A binder for this site has to displace water from a chemically mixed surface. Lysine and arginine side chains carry positive charge, threonines and a histidine offer hydrogen bonds, and aromatic rings lie near glycines that leave the backbone exposed. Every polar group that gets buried needs a partner, and every added side chain needs room.

The target is an Rrf2 family transcriptional regulator from a Planctomycetaceae bacterium: MISQTTEYALRAVVFLANRPDESCTTVVIAEGTQVPTGYLAKVMHSLARAGIVHSQRGPHGGFHLQADPKDLTALDVTEVMEPVQRFGKCPLGIEHHTPGLCPLHRVLDDIGAIMEETLGKTTIADLLKGDGGRIPLCKVAADNDIHQITD

The starting design is a helical minibinder of 64 residues: GREELRRYIRRFRRLARELERRGRHEDAMGSRAAAELAQELLDEGDYDDADLEMLREVFEAYAQ

Co-folded model of the target and the binder:
């Protein structure tokens, strides 16, 4: 399963991808993502060390997305926070299980494979497109629906 | 430096206890997470001024 920390990281990356011309402070990102500010600081530190975001100093400082959203996958972000668990061989070192996996670890490895495939196919740019007017981290529907709401 | 990070660790832990006493439990959790980050930076030893600026910003946000 995706950890809470990884889900927060994906929120933060999507938030910044929607704002390519801005440097956003930790507080601004935390408010926009509904992540506790101190916890977001930990997430942003990890993303910055991985080169996914850049931290700019000074009075107009903050974070911006350094990686191109068209080239950055959800898997790339996930693997910074918590790599997807895969089982190439028996994790317990049981000799008679080698070279295969017992049914328990085969099922767990199959789940990991699905996660890697799904997250690896999904760019951050793909996530910005919306689905049926549902734009990520947006409380208001897409432009074609916005006039309908206010009327 | 190193001593500034140690001060932040103490400050965030103290703030977390104050926030708990005031019933601001989510903010207290956030303040404890910031203390953990400060400890992580101290242990790693390769932090810079941007890291310290971030800690100050977070502290000011919670201290409001």

All structures and binding outcomes here are computational estimates, and none has been measured.

The binder's second helix lies along the target helix that carries Lys42, His45 and Arg49. A binder loop then reaches the target's Arg57, and the third helix runs past the target's Phe63, Thr26 and Thr37. Each round edits the baseline, meaning the best design so far, and is judged against it.

Round 1 puts tyrosine in place of Glu40, a second-helix residue that only grazes the target's His45. The prediction flags a large affinity loss. No reliable bound arrangement emerges, so there are no new contacts to read. An acid may suit this positively charged stretch better than a bulky neutral ring, although the faint original contact does not explain so large an effect.

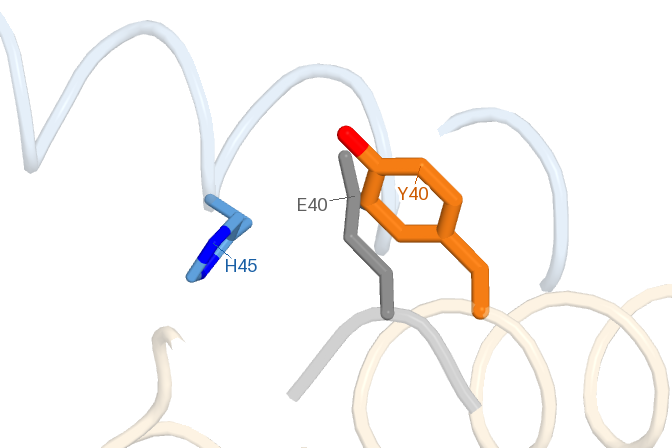
Tyrosine in place of binder Glu40 beside target His45, with the old side chain gray, the new one orange and target residues blue. Each close-up shows one of several predicted models, with close polar atoms joined by dashes; the text follows the consensus of the predictions, so the two can differ.

Round 2 tries aspartate in place of Glu36, which forms a salt bridge from the second helix to the target's Lys42. The predicted outcome for engagement is essentially no change, and the baseline stands. Aspartate keeps the charge but is one carbon shorter, and it hardly reaches Lys42. This particular bridge seems to contribute little, as is common for ion pairs exposed to water.

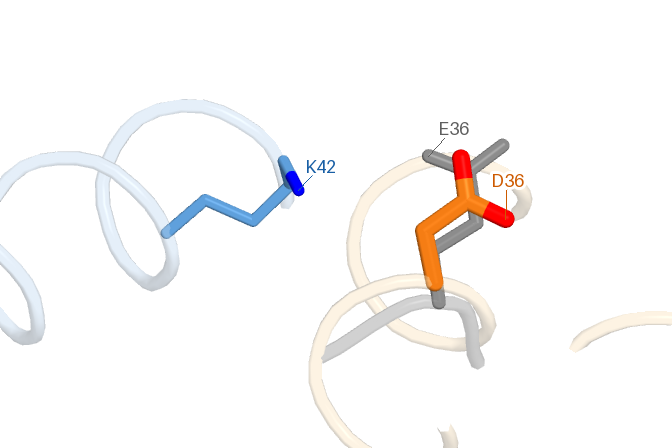
Aspartate in place of binder Glu36, with target Lys42.

Round 3 combines glycine in place of Glu40, near the target's His45, with phenylalanine in place of Asp49, which rests against the target's Arg57 from the start of the third helix. This binder is predicted to hold the target far more loosely. Its placement becomes uncertain. The edits remove two negative charges facing a positive surface, and glycine tends to destabilize helices, but neither edit can be blamed alone.

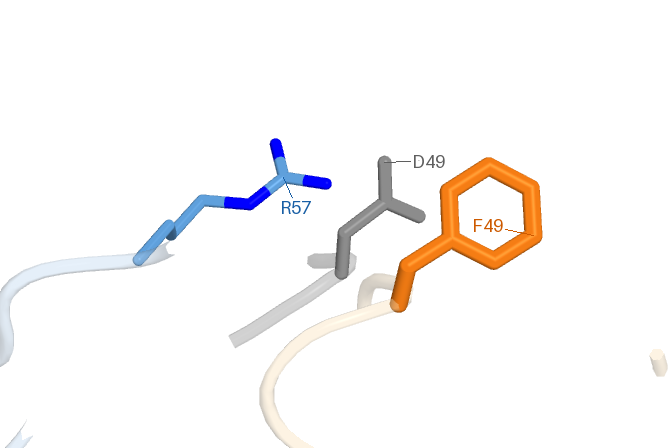
Phenylalanine in place of binder Asp49, with target Arg57.

Round 4 puts phenylalanine in place of Ala50, a third-helix residue that just brushes the target's Ser55 and Arg57. The flag here is a predicted affinity gain, and this design becomes the baseline. The ring settles against the target's Ser55, Gln56, Arg57, Gly62 and Phe63, while the binder's Asp48 also comes to lie against Arg57. Phenylalanine probably fills space that alanine leaves empty, covering strand backbone and meeting another aromatic ring without burying a polar group of its own.

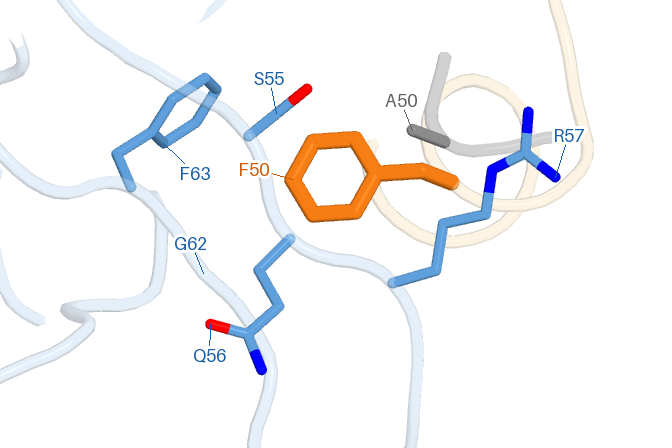
Phenylalanine in place of binder Ala50, with target Ser55, Gln56, Arg57, Gly62 and Phe63.

Round 5 tries tryptophan in place of Phe50, the ring now lying on that strand patch. The computed outcome for engagement is a loss. Tryptophan still touches the target's Ser55, Arg57 and Phe63, but not Gln56 or Gly62. The binder's Asp48 also stops packing against target Arg57, and its Met54 leaves target Phe63. The larger ring seems to fit less closely and to lift its neighbors away.

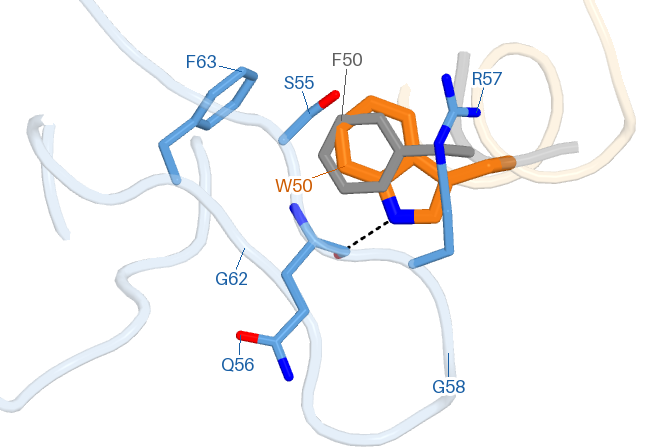
Tryptophan in place of binder Phe50, with target Ser55, Gln56, Arg57, Gly58, Gly62 and Phe63.

Round 6 pairs tyrosine in place of Leu41, in light contact with the target's His45, with alanine in place of Phe50 on the strand patch. Binding is predicted to be much looser. Tyr41 leans on His45, but the binder's Glu44 loses its hydrogen bond to that histidine. Ala50 reaches only the target's Arg57, and binder Met54 slips off target Phe63. A new salt bridge from binder Asp51 to Arg57 evidently cannot compensate. Given round 4, the missing ring is a likely cause, though tyrosine may add a cost.

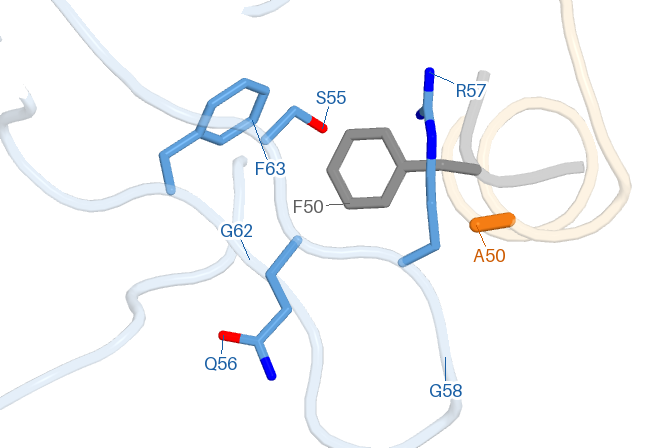
Alanine in place of binder Phe50, with target Ser55, Gln56, Arg57, Gly58, Gly62 and Phe63.

Round 7 puts leucine in place of Val58, which sits against the target's Thr37 from the third helix. The prediction signals a steep drop in affinity. The complex can no longer be modelled with confidence. Both side chains are nonpolar, so shape is the likely issue: leucine reaches farther and may hold the helix off a surface that valine already meets.

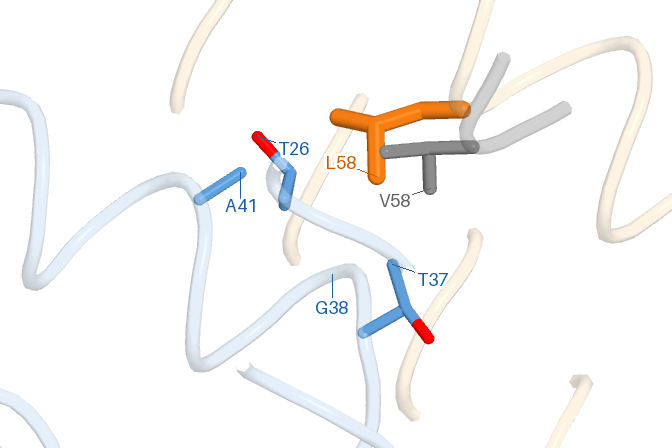
Leucine in place of binder Val58, with target Thr26, Thr37, Gly38 and Ala41.

Round 8 edits the second helix with glycine in place of Ala34, which skims the target's Gly38, and aspartate in place of Glu44, which hydrogen-bonds to the target's His45 and pairs with its Arg49. Predicted engagement declines. Gly34 still skims Gly38, and Asp44 keeps the salt bridge but loses both the hydrogen bond and the packing against Arg49. Binder Ala33 gains contact with target Gly38, while binder Glu26 leaves target Pro36. The shorter acid may be unable to serve both partners, though glycine could also loosen the helix.

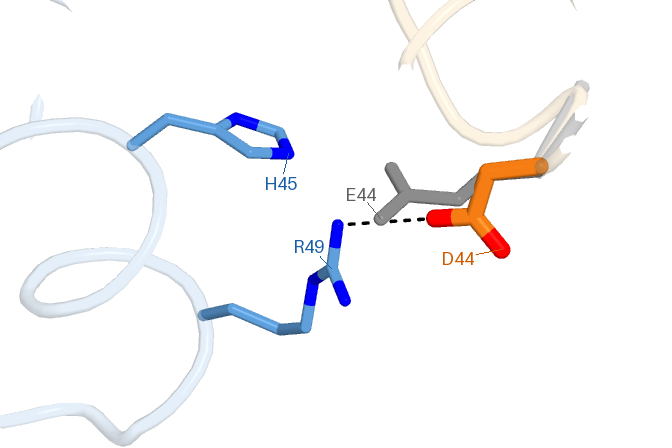
Aspartate in place of binder Glu44, with target His45 and Arg49.

Round 9 tries valine in place of Ala61, which lies near the end of the third helix and has no consistent contact with the target. The edited binder is expected to bind more tightly, and it becomes the baseline, retaining Phe50. Val61 now rests on the target's Thr37. Its branched side chain plausibly closes a small gap, extending the nonpolar cover that binder Val58 gives this threonine.

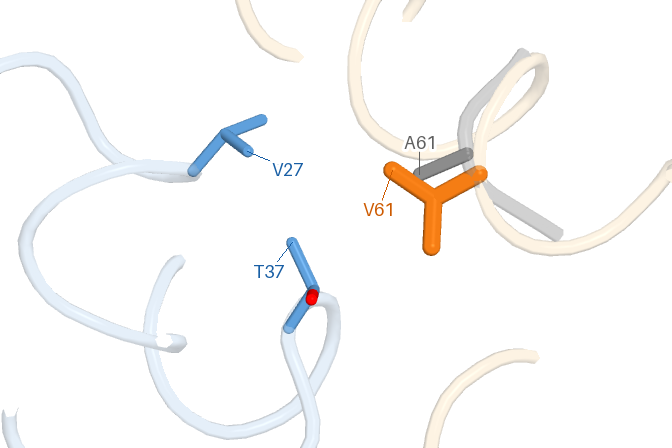
Valine in place of binder Ala61, with target Val27 and Thr37.

Round 10 brings methionine in place of Val58, on the target's Thr37, and aspartate in place of Tyr62, which covers the target's Thr37 and Gly38 and hydrogen-bonds to their backbone. The pair is flagged for a large predicted loss of affinity. No dependable model of the complex results. Methionine, like leucine, may be too long here, and aspartate can match neither the reach nor the flat surface of tyrosine. Their separate effects are unknown.

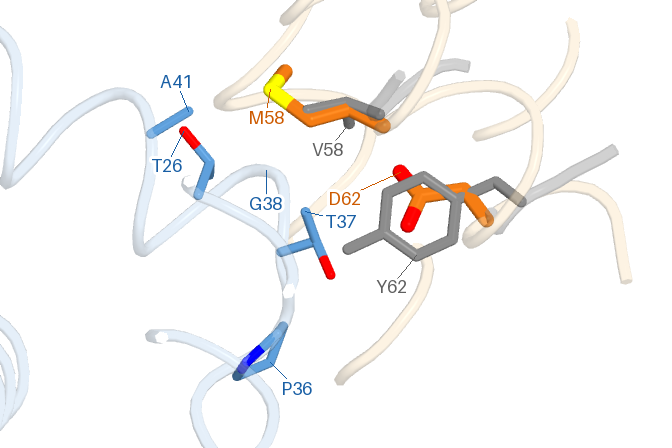
Methionine in place of binder Val58 and aspartate in place of Tyr62, with target Thr26, Pro36, Thr37, Gly38 and Ala41.

Round 11 puts aspartate in place of Glu40, which in this baseline forms a salt bridge with the target's Lys42, and aspartate in place of Phe50 on the strand patch. The modelled outcome for engagement is a heavy loss. Asp40 preserves the bridge, whereas Asp50 touches only the target's Arg57. The contacts point toward position 50, where a nearby positive charge seems a poor substitute for a fitted ring, but the edits are not tested separately.

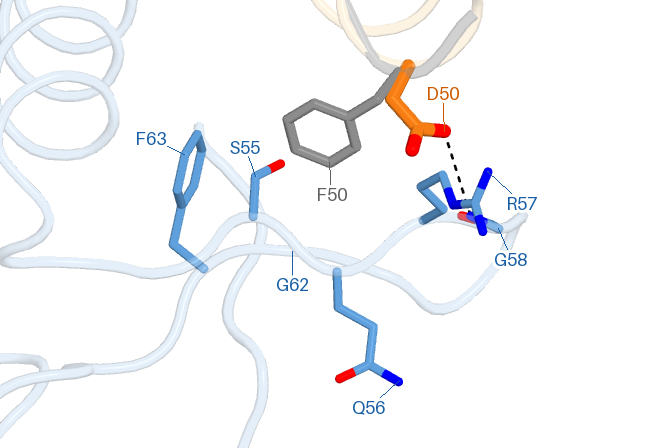
Aspartate in place of binder Phe50, with target Ser55, Gln56, Arg57, Gly58, Gly62 and Phe63.

Round 12 tries methionine in place of Leu41, which only brushes the target's His45. This version is predicted to bind about as well as the baseline, which is kept. Met41 lies more fully against the histidine, while the binder's Met29 loses contact with the target's Tyr39. The two changes may offset each other, or position 41 may simply accept either flexible nonpolar chain.

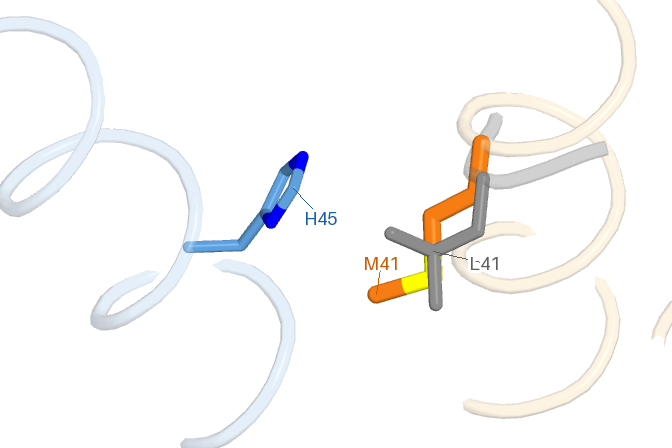
Methionine in place of binder Leu41, with target His45.

Round 13 puts valine in place of Ala34, which faces the target's Gly38 with only slight contact. The flag is a sharp fall in predicted affinity. Val34 does press on Gly38, but binder Met29 leaves target Tyr39, Phe50 leaves target Gln56, and Met54 leaves target Phe63. Losses spread so widely suggest that the added bulk acts as a wedge, shifting the whole binder.

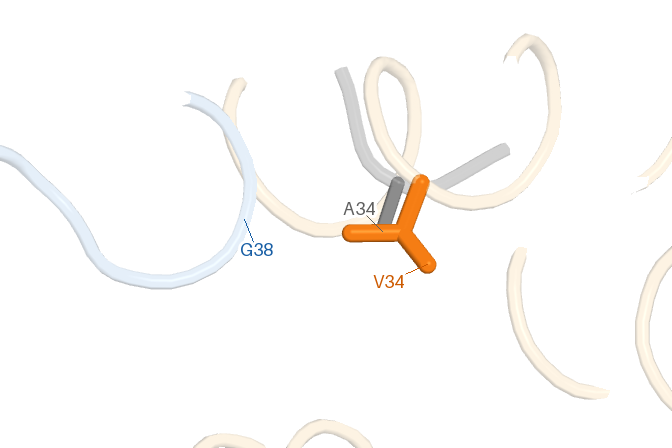
Valine in place of binder Ala34, with target Gly38.

Round 14 combines valine in place of Ala33, which touches the target's Tyr39, with valine in place of Met54, which lies against the target's Thr26, Ala41 and Phe63. The predicted outcome for engagement is an improvement, and both edits join Phe50 and Val61 in the baseline. Val33 spreads across the target's Gly38, Tyr39 and Lys42, while Val54 keeps only Thr26. The broader packing at position 33 is an appealing explanation, but trading flexible methionine for compact valine could also help, and neither edit can be credited alone.

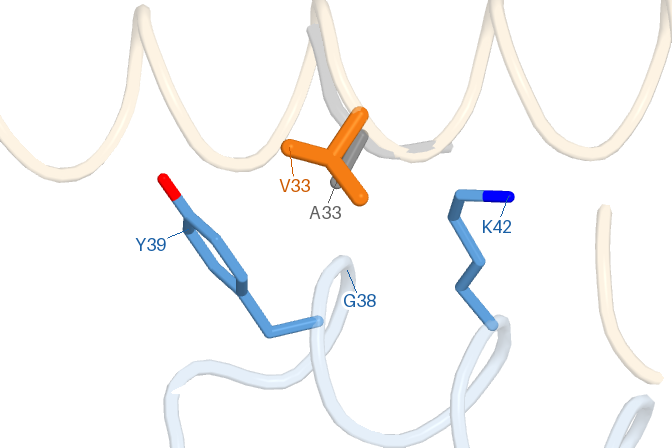
Valine in place of binder Ala33, with target Gly38, Tyr39 and Lys42.

Round 15 tries leucine in place of Phe50, on the strand patch, and serine in place of Val54, on the target's Thr26. The resulting binder is predicted to bind more loosely. Leu50 keeps the target's Ser55, Gly62 and Phe63 but gives up Gln56 and Arg57, and Ser54 trades packing for a hydrogen bond to Thr26. Either could matter: leucine covers less of the patch, and a hydrogen bond that merely replaces one to water often gains little.

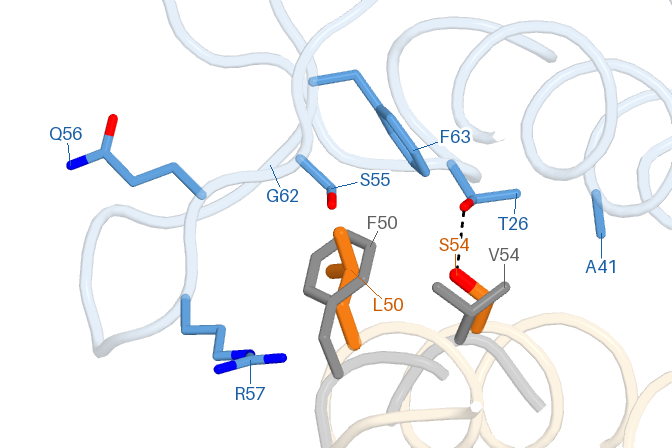
Leucine in place of binder Phe50 and serine in place of Val54, with target Thr26, Ala41, Ser55, Gln56, Arg57, Gly62 and Phe63.

Round 16 puts aspartate in place of Leu37, which nestles against the target's Ala41, Lys42 and His45, and valine in place of Glu57, now only lightly touching the target's Thr25, Thr26 and Val27. The prediction flags a major affinity loss. The binder has no convincing position on the target. Burying a charge where leucine sat is a plausible cause, though a contribution from Val57 cannot be excluded.

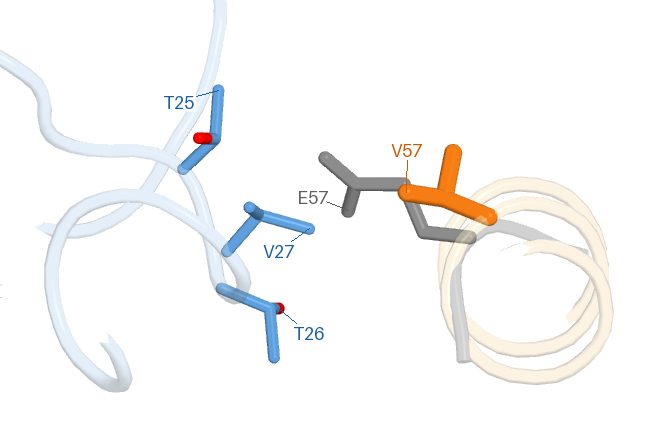
Valine in place of binder Glu57, with the variant laid onto the earlier design's pose beside target Thr25, Thr26 and Val27.

Round 17 tries leucine in place of Glu40, the salt-bridge partner of the target's Lys42. Computed engagement falls steeply. Again the bound arrangement is unresolved. Every variant that removes this charge, whether with tyrosine, glycine or leucine, loses a credible complex, while the one with aspartate retains its bridge. That pattern suggests an acid here helps position the binder.

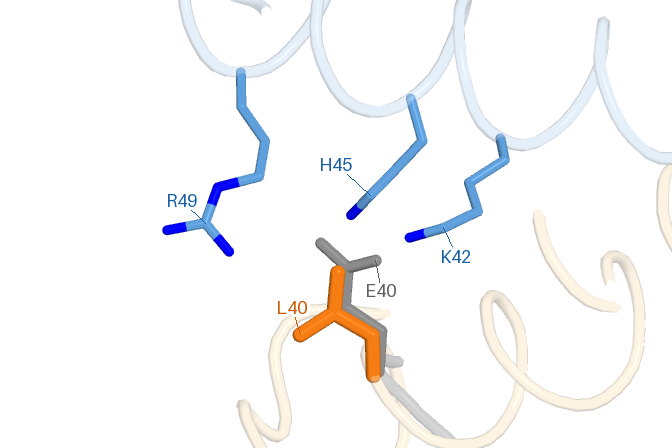
Leucine in place of binder Glu40, with the variant laid onto the earlier design's pose beside target Lys42, His45 and Arg49.

The best design is the baseline from round 14, carrying Val33, Phe50, Val54 and Val61. Its interface is modelled with confidence, and it is predicted to bind far better than the starting design.

Its sequence is: GREELRRYIRRFRRLARELERRGRHEDAMGSRVAAELAQELLDEGDYDDFDLEVLREVFEVYAQ

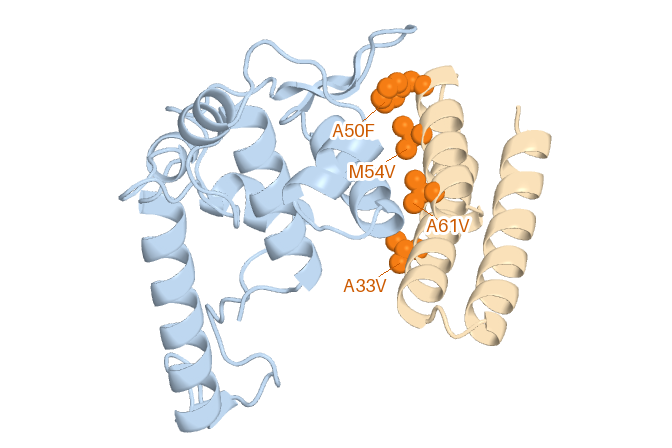
The whole final complex, with the target pale blue, the binder pale orange and the side chains that differ from the start shown as orange spheres.

Against this target, the predictions favor closely fitted nonpolar side chains supported by well-placed acids. Binder position 50 does best with phenylalanine on the target's strand patch around Gly62 and Phe63, ahead of larger tryptophan and smaller alanine. Valines at 58 and 61 suit the target's Thr37, and valines at 33 and 54 are favored as a pair, facing the target's Tyr39 and Thr26 respectively. Binder Leu37, against the target helix, and Tyr62, on the backbone of target Thr37 and Gly38, look worth keeping, although each is changed only alongside another edit.

Among the binder's acids, the predictions most clearly favor keeping Glu40, near the target's Lys42. Glu44 appears to have the reach for both target His45 and Arg49, and Asp48 pairs with target Arg57. There is more freedom at binder position 36, which accepts aspartate, and at 41, which accepts methionine. The changes to avoid are a neutral residue at 40, extra bulk at 34, a longer chain at 58 and, less certainly, charge at 37 or 50. Added size is favored only where there appears to be an empty space to fill.